Side-chain changes at the interface of a nanobody and a GRAM domain-containing protein

The target is a GRAM domain-containing protein from Saprospirales: MDMHSLSPIFTTPASLWDGIRQLPGTLELWGQEVVFRFANFKDSHLDLVIPISEIEIAEEYLVFDLARNGLRIESKGGRYDLFVLEDVPRFKHALAKELARLDSKS

The starting nanobody, numbered sequentially like the target, is: QVQLVETGGGLVQAGGSLRLSCATSGFTLSDYAVGWYRQAPGKERELVASIPVIGITSYADSVKGRFTISRDNAKNTISLEMNSLKPDDTAVYYCNILDPRGRGYDNWGQGTQVTVSS

All structures and binding effects described here are model predictions, not experimental findings.

The first step makes the mutation G102Y in the binder's CDR3, where glycine only grazes target F64. Predicted binding afterwards is about the same, so the starting design remains the reference, the best design so far. Tyrosine stays equally peripheral. Binder I97 and D99 gain contact with target I20, while binder A33, S50 and P52 lose F64.

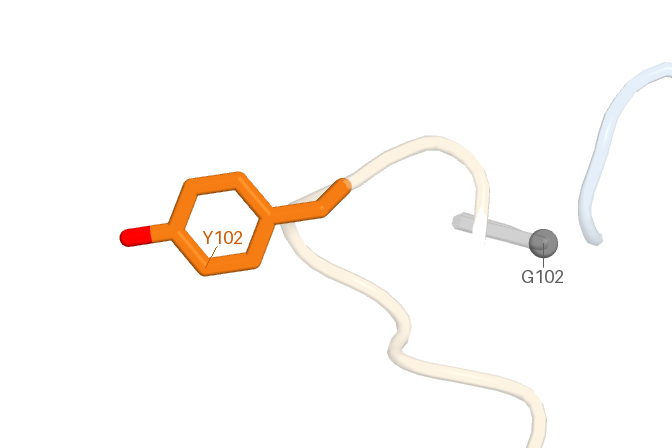
G102Y, with the old binder laid onto the new pose, the old side chain gray and the new orange; target residues, elsewhere blue, are too distant to be drawn. Here and below, any dashes link polar atoms that lie close in one sampled model; the text counts only contacts that most of the models share.

G102L replaces the same glycine near target F64. Grafting it onto the reference leaves the modelled grip essentially unchanged. The contacts shift as they do with tyrosine, suggesting that neither side chain finds a useful surface here.

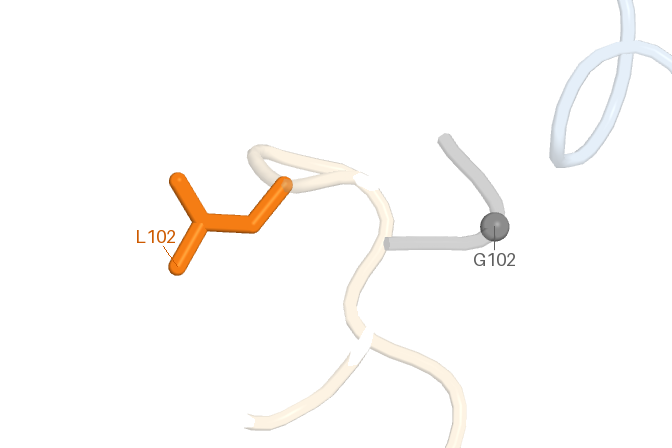
G102L, with the old binder laid onto the new pose and no target residue close enough to draw.

P52N replaces a CDR2 proline resting on target F64. Relative to the reference, predicted binding improves greatly, and the mutation is carried forward. Asparagine hydrogen-bonds to target S15, and among other shifts binder I56 settles against target V84 and L85. The amide probably satisfies a polar partner that the proline ring cannot.

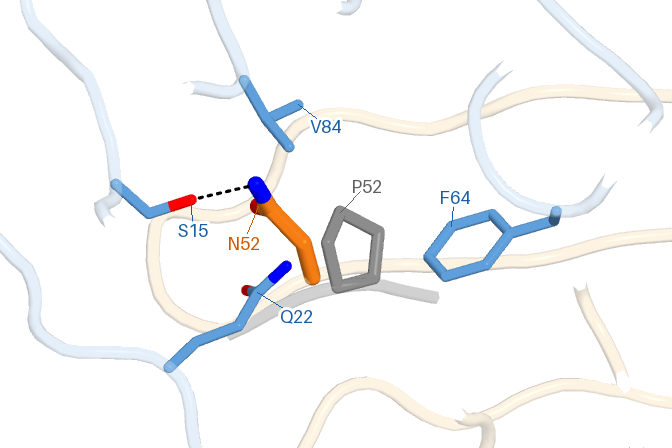
P52N with target S15, Q22, F64 and V84.

V53P alters the neighbouring valine, which lies against target Q22 and P24 and makes a backbone hydrogen bond to Q22. In this variant the computed interaction is strengthened, and it becomes the reference. Proline gives up that bond but keeps the packing, while binder N52 gains its own hydrogen bond to Q22. Binder D31 trades a salt bridge with target R21 for contact with L23. The ring may hold the loop in a shape that suits N52.

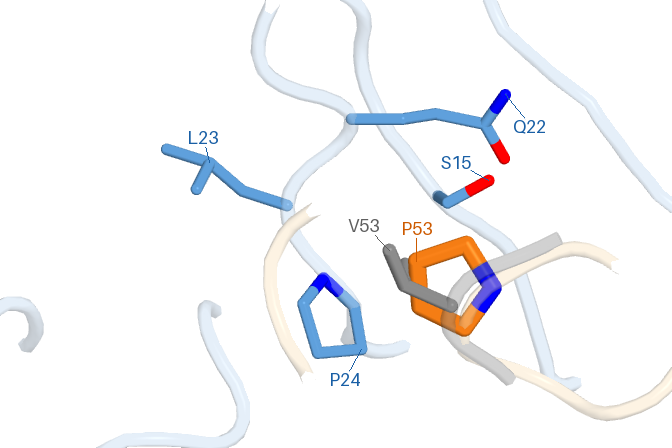
V53P with target S15, Q22, L23 and P24.

S50K+N52D+P100F changes a serine touching target F64, the asparagine bonded to S15 and Q22, and a CDR3 proline that meets target W17 and bonds to the F64 backbone. In short, the prediction is far worse. No reliable bound arrangement emerges, so contacts cannot explain the loss, although two new charges within the interface could be costly.

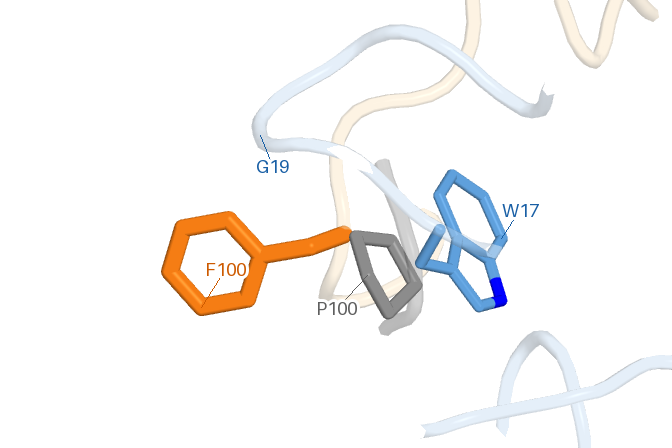
P100F with target W17 and G19, the variant laid onto the earlier design's pose.

R101Y replaces a CDR3 arginine that brushes target F64 and D65. Here, predicted binding suffers. Tyrosine only skims F64, and the backbone hydrogen bond between binder P100 and F64 disappears, so the ring may unsettle the loop without adding packing of its own.

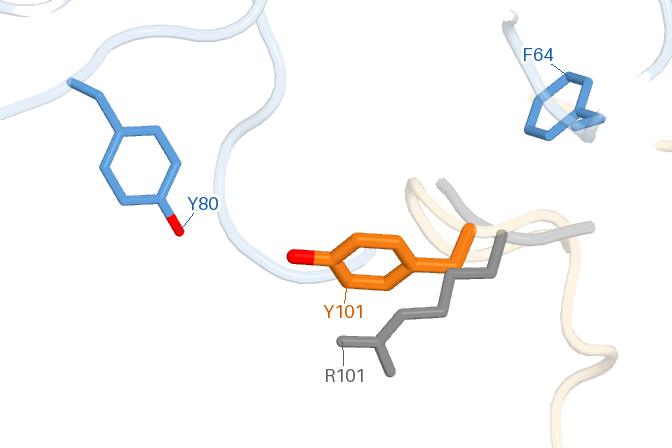
R101Y with target F64 and Y80.

D31Y falls in CDR1, where aspartate contacts target L23 and bonds backbone to backbone with Q22. Binding after this mutation is predicted to be weaker. Tyrosine keeps both contacts and adds target R21 and P24, but binder N52 packs less against Q22 and P100 loses its bond to F64. The added surface apparently fails to offset these disturbances.

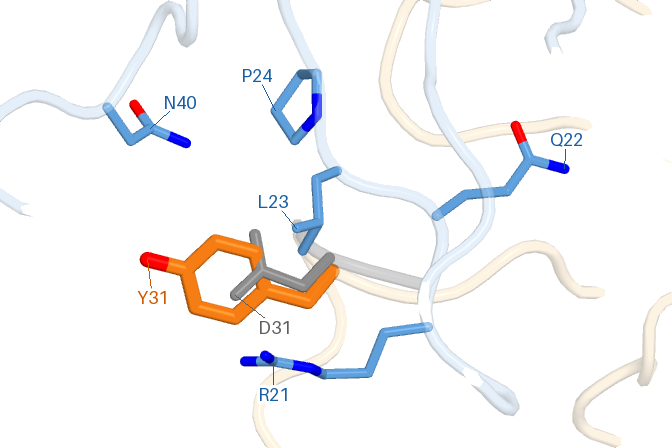
D31Y with target R21, Q22, L23, P24 and N40.

S58D changes a CDR2 serine in marginal contact with target F64, L66 and A67. Adding it to the reference loosens the modelled grip. Aspartate rests against A67, with other contacts unchanged. A carboxylate probably sheds water without compensation beside these nonpolar residues.

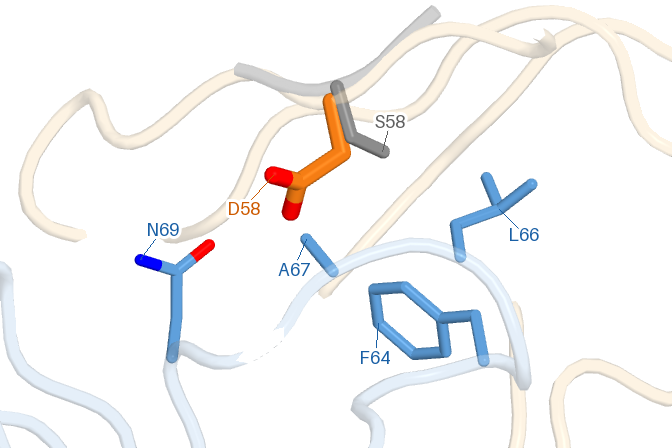
S58D with target F64, L66, A67 and N69.

P100E replaces the proline that lies on target W17 and bonds to the F64 backbone. Relative to the reference, predicted binding persists about unchanged, and the mutation is not kept. Glutamate retains both contacts and reaches target L82, suggesting that the proline ring itself is dispensable.

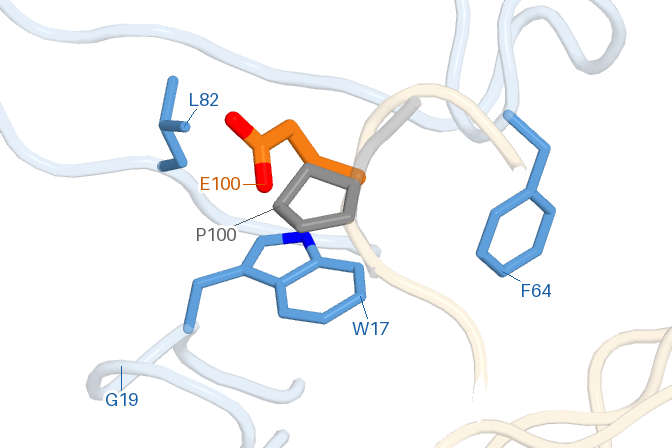
P100E with target W17, G19, F64 and L82.

D31T+N52D+Y59R alters the aspartate on target Q22 and L23, the asparagine bonded to S15 and Q22, and a CDR2 tyrosine that scarcely reaches target L66. In this variant the computed interaction is greatly weakened. All three positions keep their contacts, which therefore offer no explanation. Burying a charge at position 52 is a plausible cause, but that mutation is not isolated.

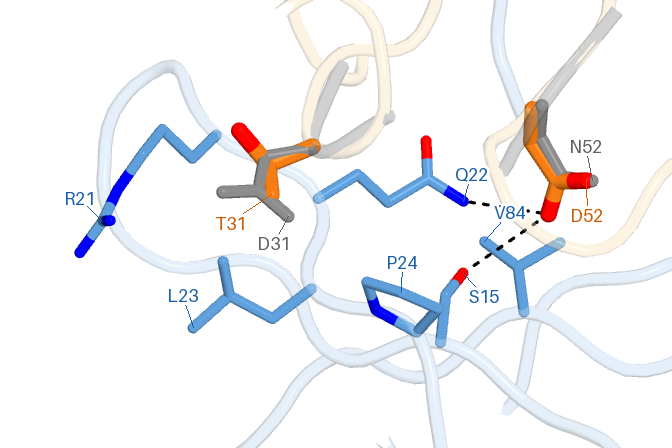
D31T and N52D with target S15, R21, Q22, L23, P24 and V84.

L98F enlarges a CDR3 leucine that sits against target F64. In a word, the prediction is worse. Phenylalanine still meets F64, but binder P100 loses its backbone bond to that residue, perhaps because the larger ring displaces the loop.

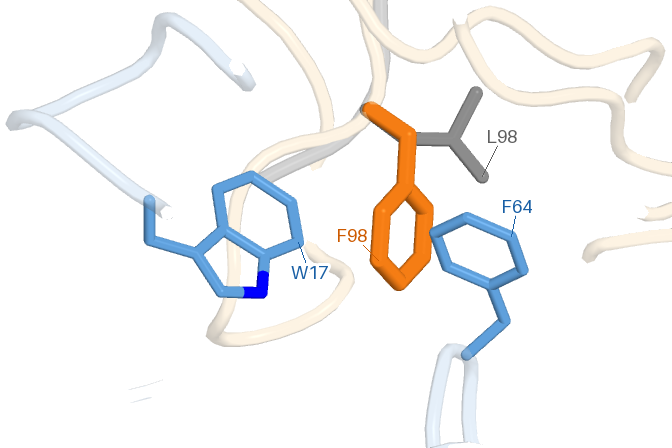
L98F with target W17 and F64.

I56V shortens a CDR2 isoleucine lying on target V84 and L85. With this mutation, modelled binding suffers. Valine keeps V84 but exchanges L85 for target N69, and the bond from binder P100 to F64 is again lost. The extra carbon of isoleucine may help seat the binder on this hydrophobic patch.

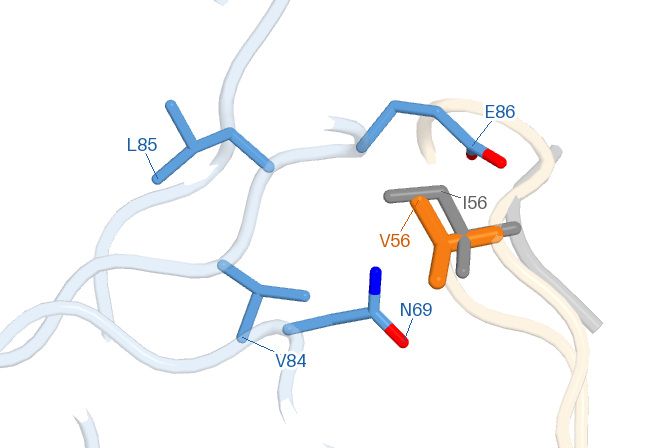
I56V with target N69, V84, L85 and E86.

S58N+P100F+R101H replaces the serine near target F64, L66 and A67, the proline on W17 and F64, and the arginine grazing F64 and D65. Predicted binding afterwards is stronger, and all three mutations enter the reference. Binder F100 keeps the backbone bond and packs against target W17, Y61 and L82, while H101 hydrogen-bonds to target D65. Binder N58 remains peripheral, and L47 and S50 lose contact with F64. Fuller aromatic packing and the new hydrogen bond are both plausible contributors, but their shares cannot be separated.

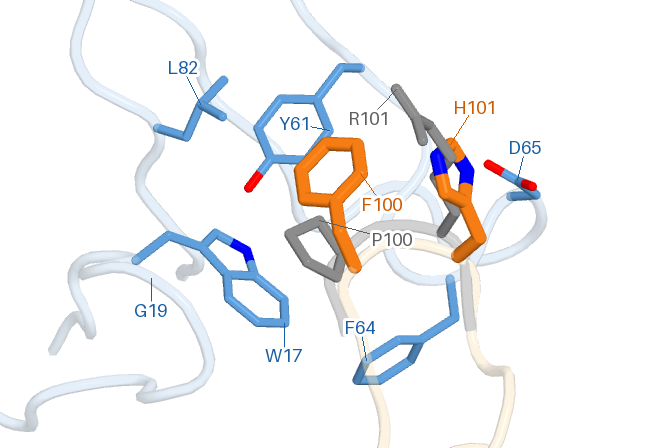
P100F and R101H with target W17, G19, Y61, F64, D65 and L82.

P53R replaces the proline nestled against target Q22 and P24. Grafting it onto the reference sharply loosens the predicted grip. The complex cannot be modelled with confidence, so any reason is tentative: a long, charged side chain may not fit where compact valine and proline do.

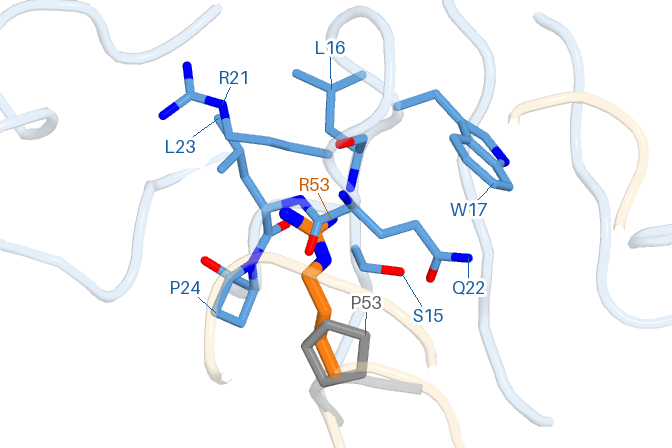
P53R with target S15, L16, W17, R21, Q22, L23 and P24, the variant laid onto the earlier design's pose.

A33P+N52D+I54W changes a CDR1 alanine on target F64, the asparagine bonded to S15 and Q22, and a CDR2 isoleucine on target P13, A14 and P24. Relative to the reference, computed binding deteriorates severely. There is no dependable pose from which to read contacts. Every variant containing N52D fares far worse, which casts suspicion on it, although the rigid proline or bulky tryptophan could also be responsible.

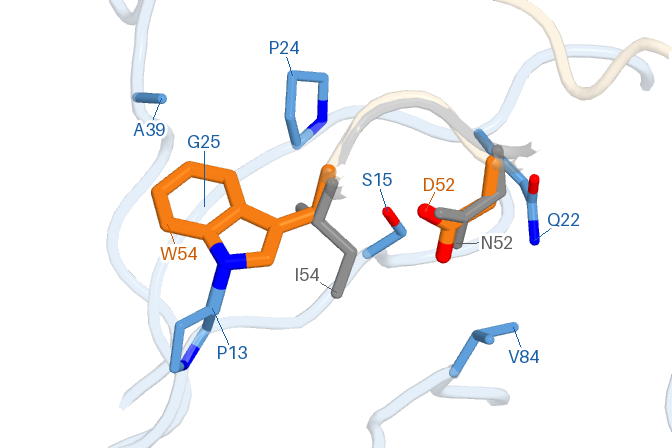
I54W and N52D with target P13, S15, Q22, P24, G25, A39 and V84.

I56R replaces the isoleucine that now rests on target L85. In this variant the predicted interaction is much weakened. Arginine leaves L85 for target N69 and E86, forming a salt bridge with the latter. That pairing apparently cannot replace the hydrophobic contact with L85, which valine also loses.

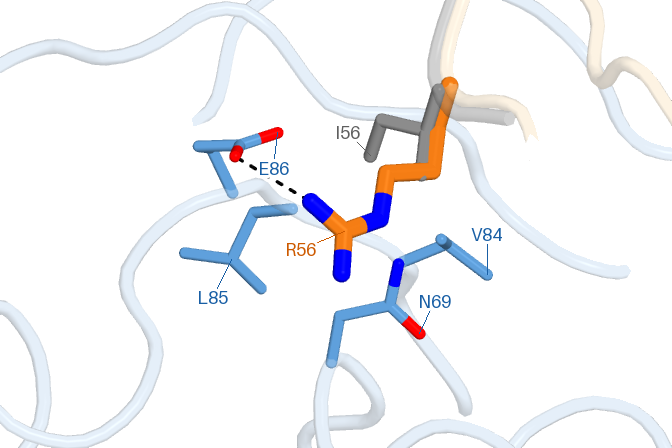
I56R with target N69, V84, L85 and E86.

D31F+A33V+I54L alters the aspartate on target R21, Q22 and L23, the alanine on F64, and the isoleucine on P13, A14 and P24. Put briefly, the prediction is far worse. Binder V33 adds target W17 and Q22, and L54 adds target S15, but F31 loses L23. In CDR3, F100 and H101 lose their hydrogen bonds to target F64 and D65. Added bulk may push that loop out of position, though no single mutation can be blamed.

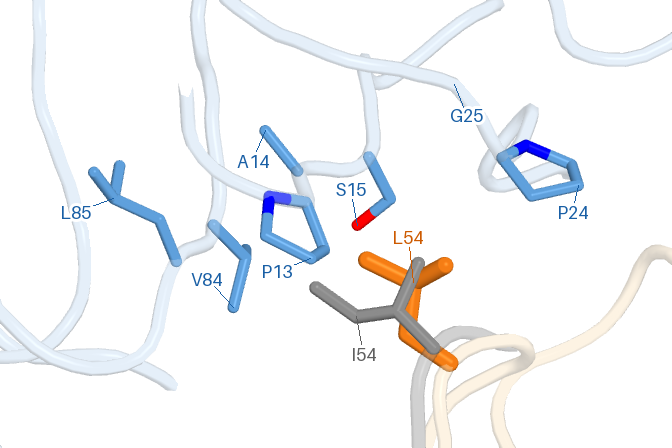
I54L with target P13, A14, S15, P24, G25, V84 and L85.

The best design overall carries P52N+V53P+S58N+P100F+R101H and is predicted to bind far better than the start: QVQLVETGGGLVQAGGSLRLSCATSGFTLSDYAVGWYRQAPGKERELVASINPIGITNYADSVKGRFTISRDNAKNTISLEMNSLKPDDTAVYYCNILDFHGRGYDNWGQGTQVTVSS

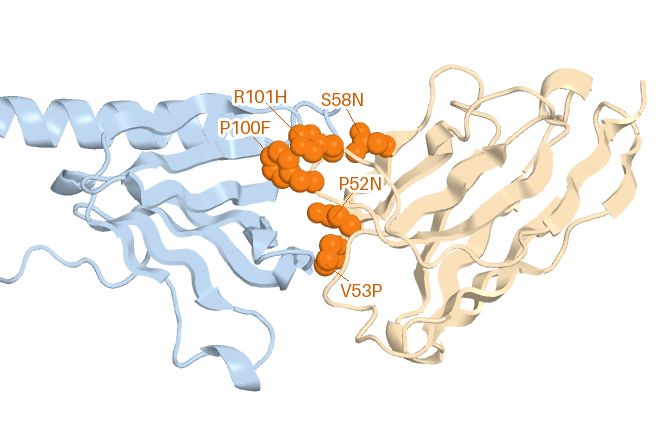
The final complex, with the target pale blue, the binder pale orange and the side chains that differ from the start as orange spheres.

Against this target, the predictions favor a CDR2 with a neutral amide at position 52 to bond with target S15 and Q22, a compact proline at 53, and isoleucine at 56 on target L85. Binder I54 covers target P13, A14 and P24, though it is never varied alone. In CDR3 they favor leucine at 98 against target F64 and, as a set with N58, an aromatic ring at 100 among target W17, Y61 and L82 and histidine at 101 beside target D65. In CDR1, D31, Y32 and A33 are retained, contacting target I20 to L23 and F64.

The predictions disfavor arginine at binder positions 53 and 56, aspartate at 58 and probably at 52, tyrosine at 31 or 101, and phenylalanine at 98, while enlarging 102 brings no gain. Extra contacts alone are a poor guide, and every variant seen to lose the backbone hydrogen bond between binder position 100 and target F64 is predicted to bind more weakly.